# Side-chain choices in a minibinder against inactive phospholipase C-like protein 1

The binder covered a surface formed by the target's N-terminal loop, nearby helices and a short stretch of strand and loop, where hydrophobic and charged side chains lay close together. The target was inactive phospholipase C-like protein 1 from Panpulmonata, possibly a single domain of it, and the binder was a two-helix protein of 74 residues. All structures and effects on binding were computed, and none was tested experimentally.

Target sequence: MFVFCFLTPVERVLAELGQGTPLYKVKSPTKMLERTFFLDMKNMCLYYDGSKKKNRDTSIRISKIREVREGEKDFSKKLKDLEKNLCFLLILGSTQRALCMMAEKQTTRDKWVRGLRYAIQMEQLAEQRNETDRYPFGVGFSIFQLR

Starting binder sequence: SELRRRAEEFLQRQKAELERELAEQEKIVNEIASKASSDRVASDIKEAFEQYEDAQYAAFRDFAQRFMRLVDAA

Co-folded model of the target and the binder:
């Protein structure tokens, strides 16, 4: 492997999130379930370690997630008594359904937000044909300036 | 080969410079975000920079791979 085959910051995040993360699934401000969550970029799904349930209710296809929202941006009463900077929400479809998760640390929360936003973007691009090579504007500019 | 080694050394230096520049830019972005009118705006500003940063690394990687293919063909 040559040195120029490095991972971008978000790719490093995705690798970490694929290995499993303890998160709290928030049922209410006073009721949480600890689960190990996995972001599966090969199958484009989010699932948790609940092998006793063999059906699909332990996984969420990335295509079903409309938005990932940081807890600081949530105006609902769902996070009223929680540390919002440890929380994020998955907005599922056009309904009012949201899955609320809480991490142990803000850095862990931030990684999930970043990784999931990237995964959603990649799913949207996979539905489009050949849009990915249009504008390397930022890097071309930087490399050009360093000559 | 010596040519390949020099080319890899060049790319390592360019990657390090990119990292330094992005780190400096991040400090400025964080300062701007700290003065935002709301936490939502601050988060949006930081998210925009994260996407820019990822794009910079990806494009540099694409350049580096193409560059090394040309070097190897020489």
């Amino acid at each position: 492997m040559f040195v120029f085959c490095f991972l971008t910051p978000v790719e490093r995040v995705l690798a970490e999130l694929g290995q499993g993360t303890p998160l709290y699934k928030v049922k209410s401000p006073t009721k949480m379930l600890e689960r190990t969550f996995f972001l599966d970029m090969k199958n484009m799904c989010l699932y948790y370690d609940g092998s006793k349930k063999k059906n699909r209710d332990t996984s969420i296809r990335i295509s079903k997630i409309r938005e990932v929202r940081e807890g600081e941006k949530d105006f609902s009463k769902k996070l009223k008594d929680l540390e919002k900077n440890l929380c994020f929400l998955l907005i599922l479809g056009s309904t009012q359904r949201a899955l609320c998760m809480m991490a142990e640390k803000q850095t862990t929360r931030d990684k999930w937000v970043r990784g999931l936003r990237y995964a959603i973007q990649m799913e949207q691009l996979a539905e489009q044909r050949n849009e990915t090579d249009r504008y390397p504007f930022g890097v071309g500019f930087s490399i050009f300036q360093l000559r | 080969s010596e040519l390949r080694r020099r080319a890899e050394e060049f790319l390592q230096r360019q990657k390090a410079e990119l990292e330094r520049e992005l780190a400096e830019q991040e400090k400025i972005v964080n300062e701007i975000a700290s003065k935002a009118s709301s936490d939502r705006v601050a988060s949006d500003i930081k998210e925009a920079f994260e996407q820019y940063e990822d794009a910079q690394y990806a494009a540099f990687r694409d350049f580096a791979q193409r560059f090394m293919r040309l070097v190897d063909a020489a």

Each mutant was made from, and compared with, the best design so far, called the working design. Substitutions always refer to the binder.

## 1. Q56→Y

According to the prediction, Q56→Y made the binder worse at holding the target. Q56, in helix 2, had no steady target contact, yet with tyrosine there the complex could not be modelled reliably. The contacts did not explain this loss.

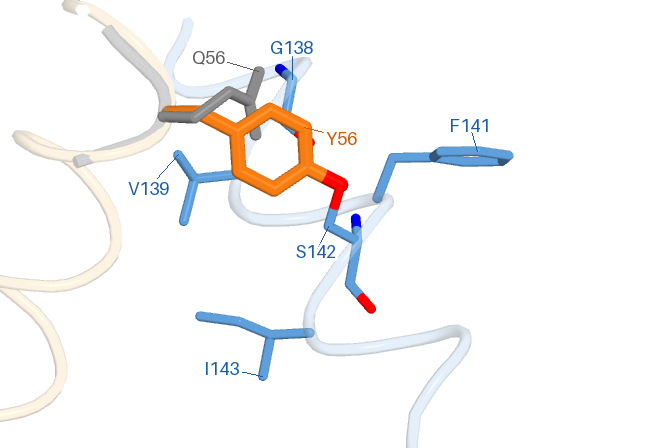
Q56→Y laid onto the earlier pose near target V139, F141 and I143, with the old side chain gray, the new one orange and target residues blue. In every panel, a dashed line is a polar contact in that particular model; only those that persist from model to model count as bonds in the text.

## 2. E8→K + F60→Y

Applied to the working design, E8→K + F60→Y was predicted to disfavor binding. E8, in helix 1, had only grazed target F2, while F60, in helix 2, lay against target F6. No dependable pose emerged. Either the charge reversal or a hydroxyl added at a hydrophobic contact could have been responsible.

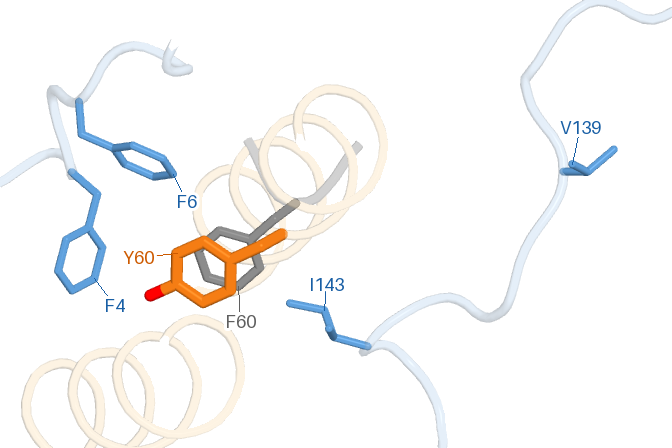
F60→Y with target F4, F6, V139 and I143.

## 3. Q12→E + E53→A

The computed consequence of Q12→E + E53→A for complex formation was about nil, and neither was kept. Position 12, in helix 1, stayed against target V3. In helix 2, alanine gave up E53's contact with target P9 and salt bridge to target R114, suggesting that these were dispensable, unless E12 compensated.

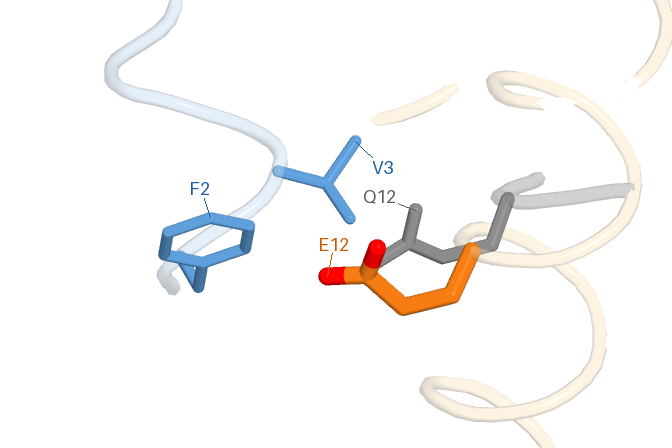
Q12→E with target F2 and V3.

## 4. E53→P

For E53→P, the model expected binding to fall. The mutant had no trustworthy pose. Since alanine had been tolerated here alongside Q12→E, the likelier cause was the backbone: proline lacks the amide hydrogen needed for helical hydrogen bonding.

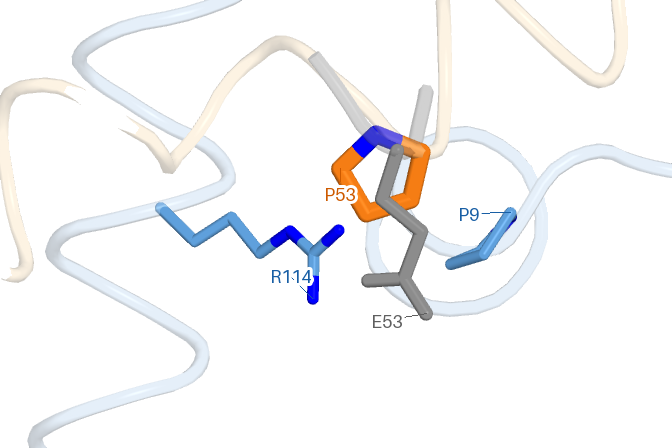
E53→P laid onto the earlier pose, with target P9 and R114.

## 5. E8→N + A58→V

With E8→N + A58→V, predicted affinity increased, and both entered the working design. N8 brushed target F2, V3 and F4, where glutamate had brushed only F2. In helix 2, V58 touched target T8 lightly, as alanine had. Removing a charge beside hydrophobic residues may have helped, but such faint contacts explained little.

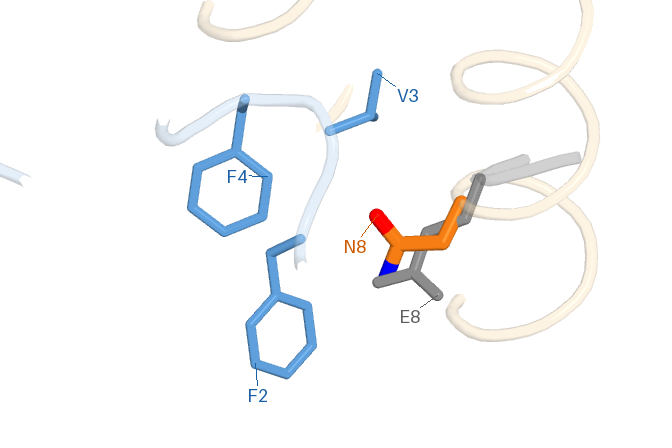
E8→N with target F2, V3 and F4.

## 6. E47→H + E53→G

In the E47→H + E53→G mutant, the modelled hold on the target was far weaker, with no reliable placement. Both substitutions removed helix 2 salt bridges, from E47 to target R117 and from E53 to target R114. Glycine also destabilizes helices, so the lost charges need not have been the cause.

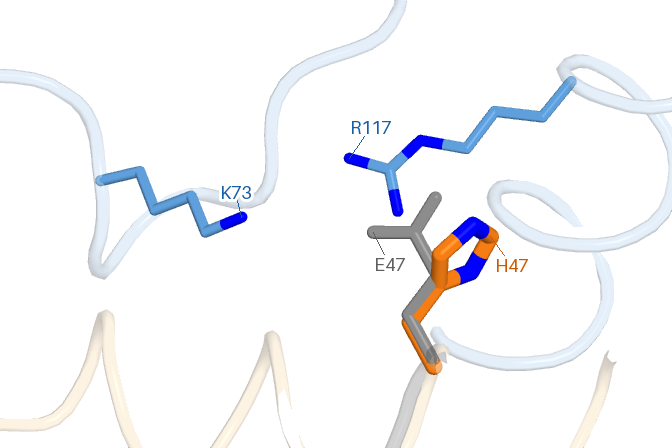
E47→H laid onto the earlier pose, with target K73 and R117.

## 7. E50→P

The prediction was that E50→P left the binder much worse at holding the target. E50 had rested against target R114, and the mutant could not be positioned with any certainty. Proline probably distorted helix 2 in the middle of its binding face.

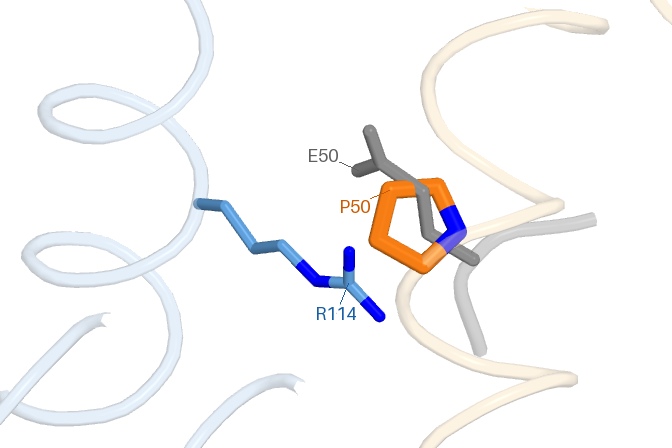
E50→P laid onto the earlier pose, with target R114.

## 8. D39→Y + R40→K

Introduced into the working design, D39→Y + R40→K was roughly binding-neutral in the model and was not kept. Near the start of helix 2, Y39 retained aspartate's contact with target E72 and added K73, while K40 only skimmed K73, which arginine had lain against. These shifts may have cancelled, or mattered little.

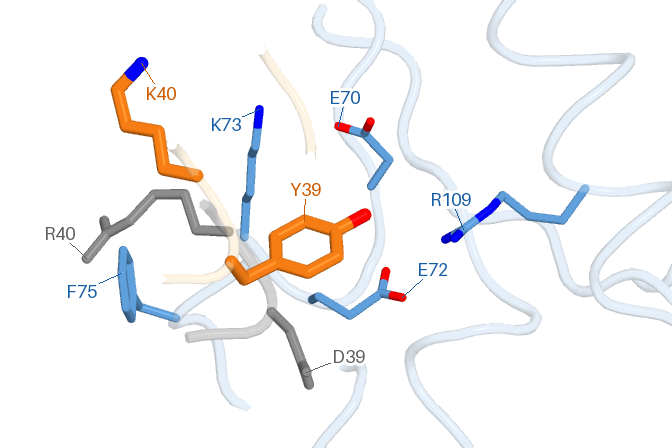
D39→Y + R40→K with target E70, E72 and K73.

## 9. E53→A + F60→L

E53→A + F60→L brought a computed loss in complex formation. A53 again made no steady contact, and L60 still met target F6. Because E53→A had appeared in a neutral mutant, suspicion fell on leucine, which offers less surface to F6 than an aromatic ring. Neither substitution was tested alone, however.

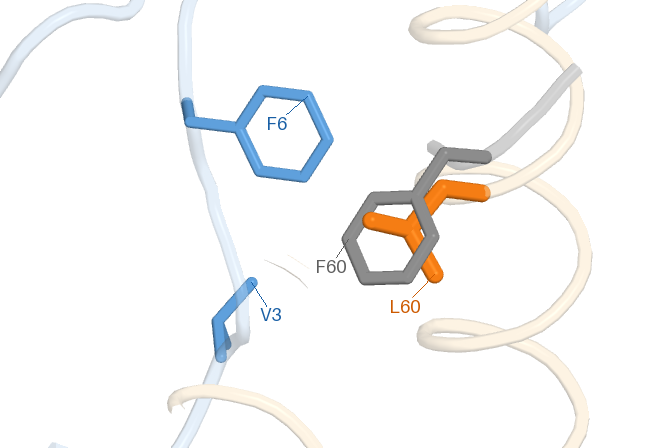
F60→L with target V3 and F6.

## 10. E47→Q + D54→P

For E47→Q + D54→P, binding was expected to fall steeply, and no credible pose was found. D54, in helix 2, had touched target V10, hydrogen-bonded to its backbone and formed a salt bridge with target R114. Proline could supply neither polar interaction and probably bent the helix, obscuring any effect of removing E47's charge.

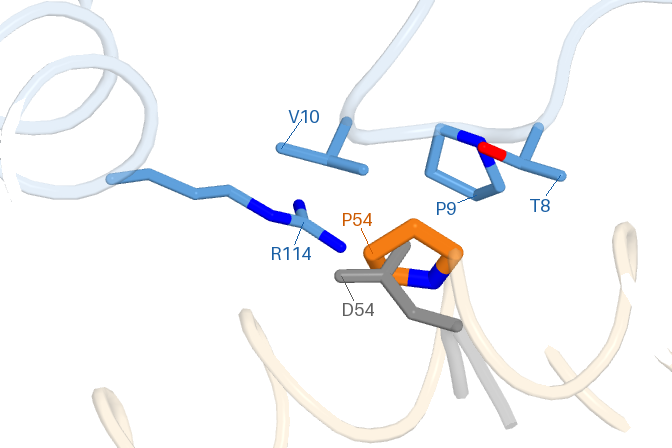
D54→P laid onto the earlier pose, with target T8, P9, V10 and R114.

## 11. E50→F

With E50→F, the computed affinity increased, and the substitution was carried forward. Glutamate had contacted only target R114, whereas phenylalanine also reached target P9 and V10. The ring plausibly covered a hydrophobic patch while lying along the arginine.

Neighboring binder residues adjusted. E53 and D54 lost their salt bridges to R114 and E47 gained one, while D54 added a hydrogen bond to target T8 and R61 reached target F4.

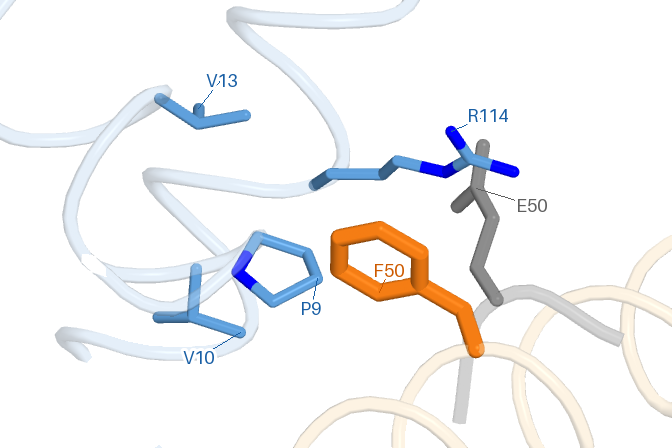
E50→F with target P9, V10, V13 and R114.

## 12. S43→E + Y57→N

The S43→E + Y57→N mutant had a far weaker predicted hold, and its pose was uncertain. In helix 2, Y57 had spanned target F6, T8 and P9, a surface probably too broad for asparagine. S43 had just touched target E70, so glutamate there may have added repulsion.

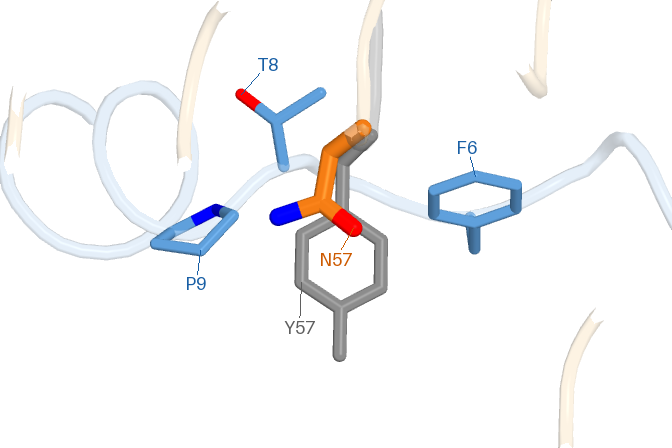
Y57→N laid onto the earlier pose, with target F6, T8 and P9.

## 13. E53→F + R61→A

According to the model, E53→F + R61→A made the binder far worse at holding the target, with no settled pose. R61, in helix 2, had lain against target F4 and F6, hydrogen-bonded to the F6 backbone and paired with target E11. Alanine could replace little of this, although a bulky F53 beside target P9 may also have hurt.

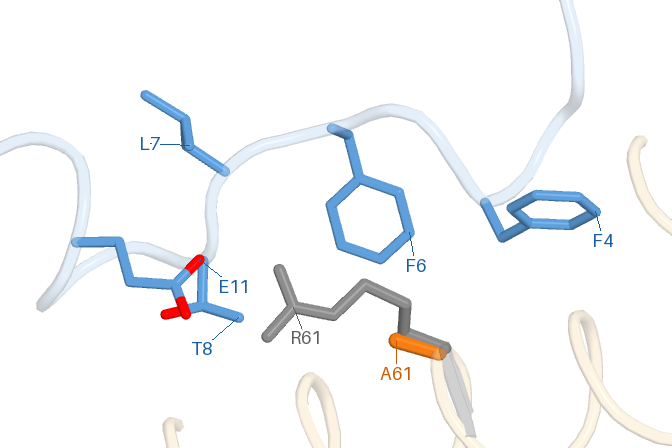
R61→A laid onto the earlier pose, with target F4, F6 and E11.

## 14. D54→V + Q65→N

Applied to the working design, D54→V + Q65→N strongly disfavored predicted binding, and the binder could not be placed reliably. Valine's side chain could not make D54's hydrogen bonds to target T8 and the V10 backbone. Later in helix 2, shortening Q65 may also have loosened its contact with target F4.

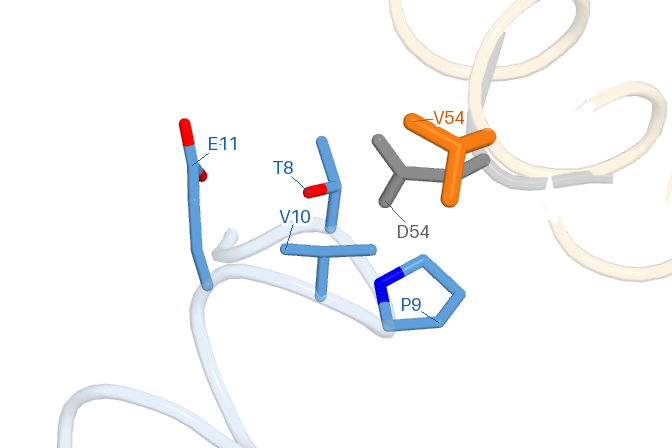
D54→V laid onto the earlier pose, with target T8, P9, V10 and E11.

## 15. N8→H + F50→E

The modelled consequence of N8→H + F50→E was a loss in complex formation. Back as glutamate, position 50 kept target R114 but gave up P9 and V10, consistent with the ring's earlier benefit. H8 settled against target V3 and F4, where N8 had grazed V3. The pose also shifted, moving binder L11, Q12 and K15 from V3 to F4.

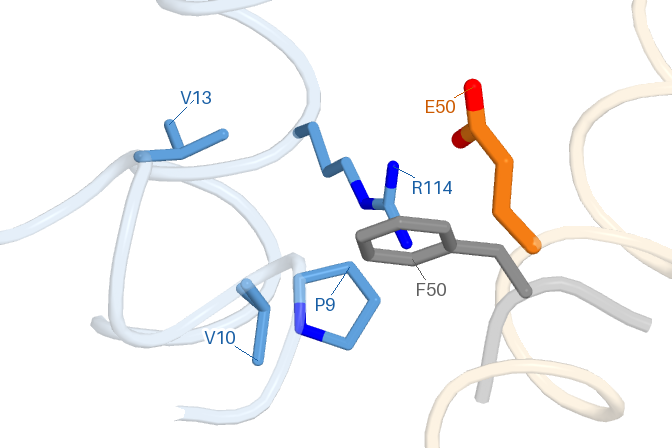
F50→E with target P9, V10, V13 and R114.

## 16. E47→F + D54→N

For E47→F + D54→N, the model expected binding to rise sharply, and both joined the working design. F47 exchanged a salt bridge with target R114 for contact with R114, R117 and Y118, whose flat groups can suit an aromatic ring. N54 preserved aspartate's contact with target V10 and its hydrogen bonds to T8 and the V10 backbone, without the charge.

Elsewhere, binder E26 paired with R114, and binder S43 gained contact with target E70 and a backbone hydrogen bond to R117. The two substitutions' shares of the gain were not separated.

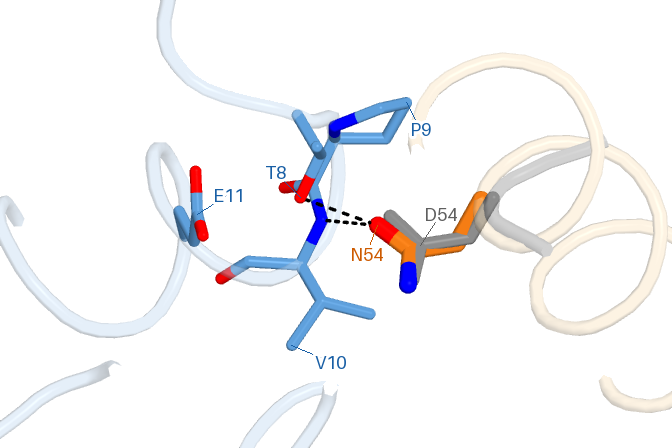
D54→N with target T8, P9, V10 and E11.

## 17. A64→P

With A64→P, predicted affinity decreased greatly. Proline still touched target F4, as alanine had, but binder R61 and Q65 both lost their contacts with F4. This suggested a local distortion of helix 2.

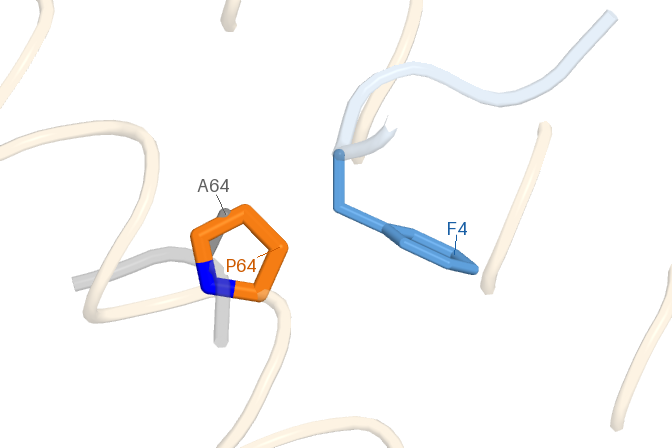
A64→P with target F4.

## 18. Y57→R

In the Y57→R mutant, the computed hold was far weaker, and no convincing pose remained. A flexible, charged chain apparently could not replace the ring across target F6, T8 and P9. This single substitution supported the idea that Y57→N had contributed to the earlier loss.

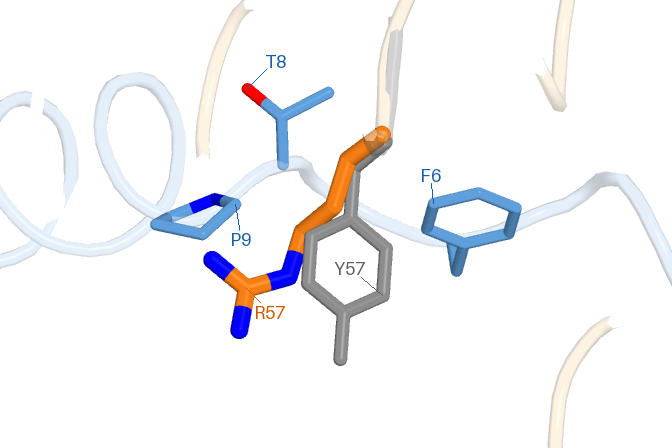
Y57→R laid onto the earlier pose, with target F6, T8 and P9.

## The final design

The best design was mutant 16, carrying E8→N + E47→F + F50's introduction (E50→F) + D54→N + A58→V. It was predicted to bind far better than the start, with a confidently modelled interface.

Final binder sequence: SELRRRANEFLQRQKAELERELAEQEKIVNEIASKASSDRVASDIKFAFFQYENAQYVAFRDFAQRFMRLVDAA

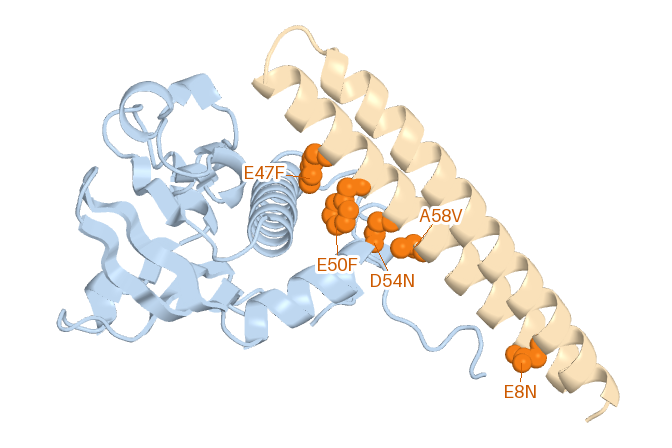
The final complex, with the target pale blue, the binder pale orange and the side chains that differ from the start as orange spheres.

## What this target wanted

The predictions favored an aromatic face on binder helix 2. F50 covered target P9, V10, V13 and R114, and Y57 spanned target F6, T8 and P9; single substitutions supported both. F47, against target R114, R117 and Y118, and F60, against target V3 and F6, had support only from paired substitutions. Target arginines did not necessarily call for an acidic partner.

Among the rings, the favored designs kept well-placed polar groups: a small hydrogen-bonding residue at binder position 54 for target T8 and the V10 backbone, and arginine at 61 for the F6 backbone and E11. Binder A64, Q65 and M68 met target F4, while helix 1 covered target V3. Positions 12, 39, 40 and 53 seemed to allow some variation.

The predictions argued against proline in helix 2 and against replacing Y57 with a non-aromatic polar residue. Less directly, they disfavored removing the hydrogen-bonding groups at 54 and 61 or altering F60. The loss with Q56→Y showed that even a position without steady contacts was not necessarily free to change.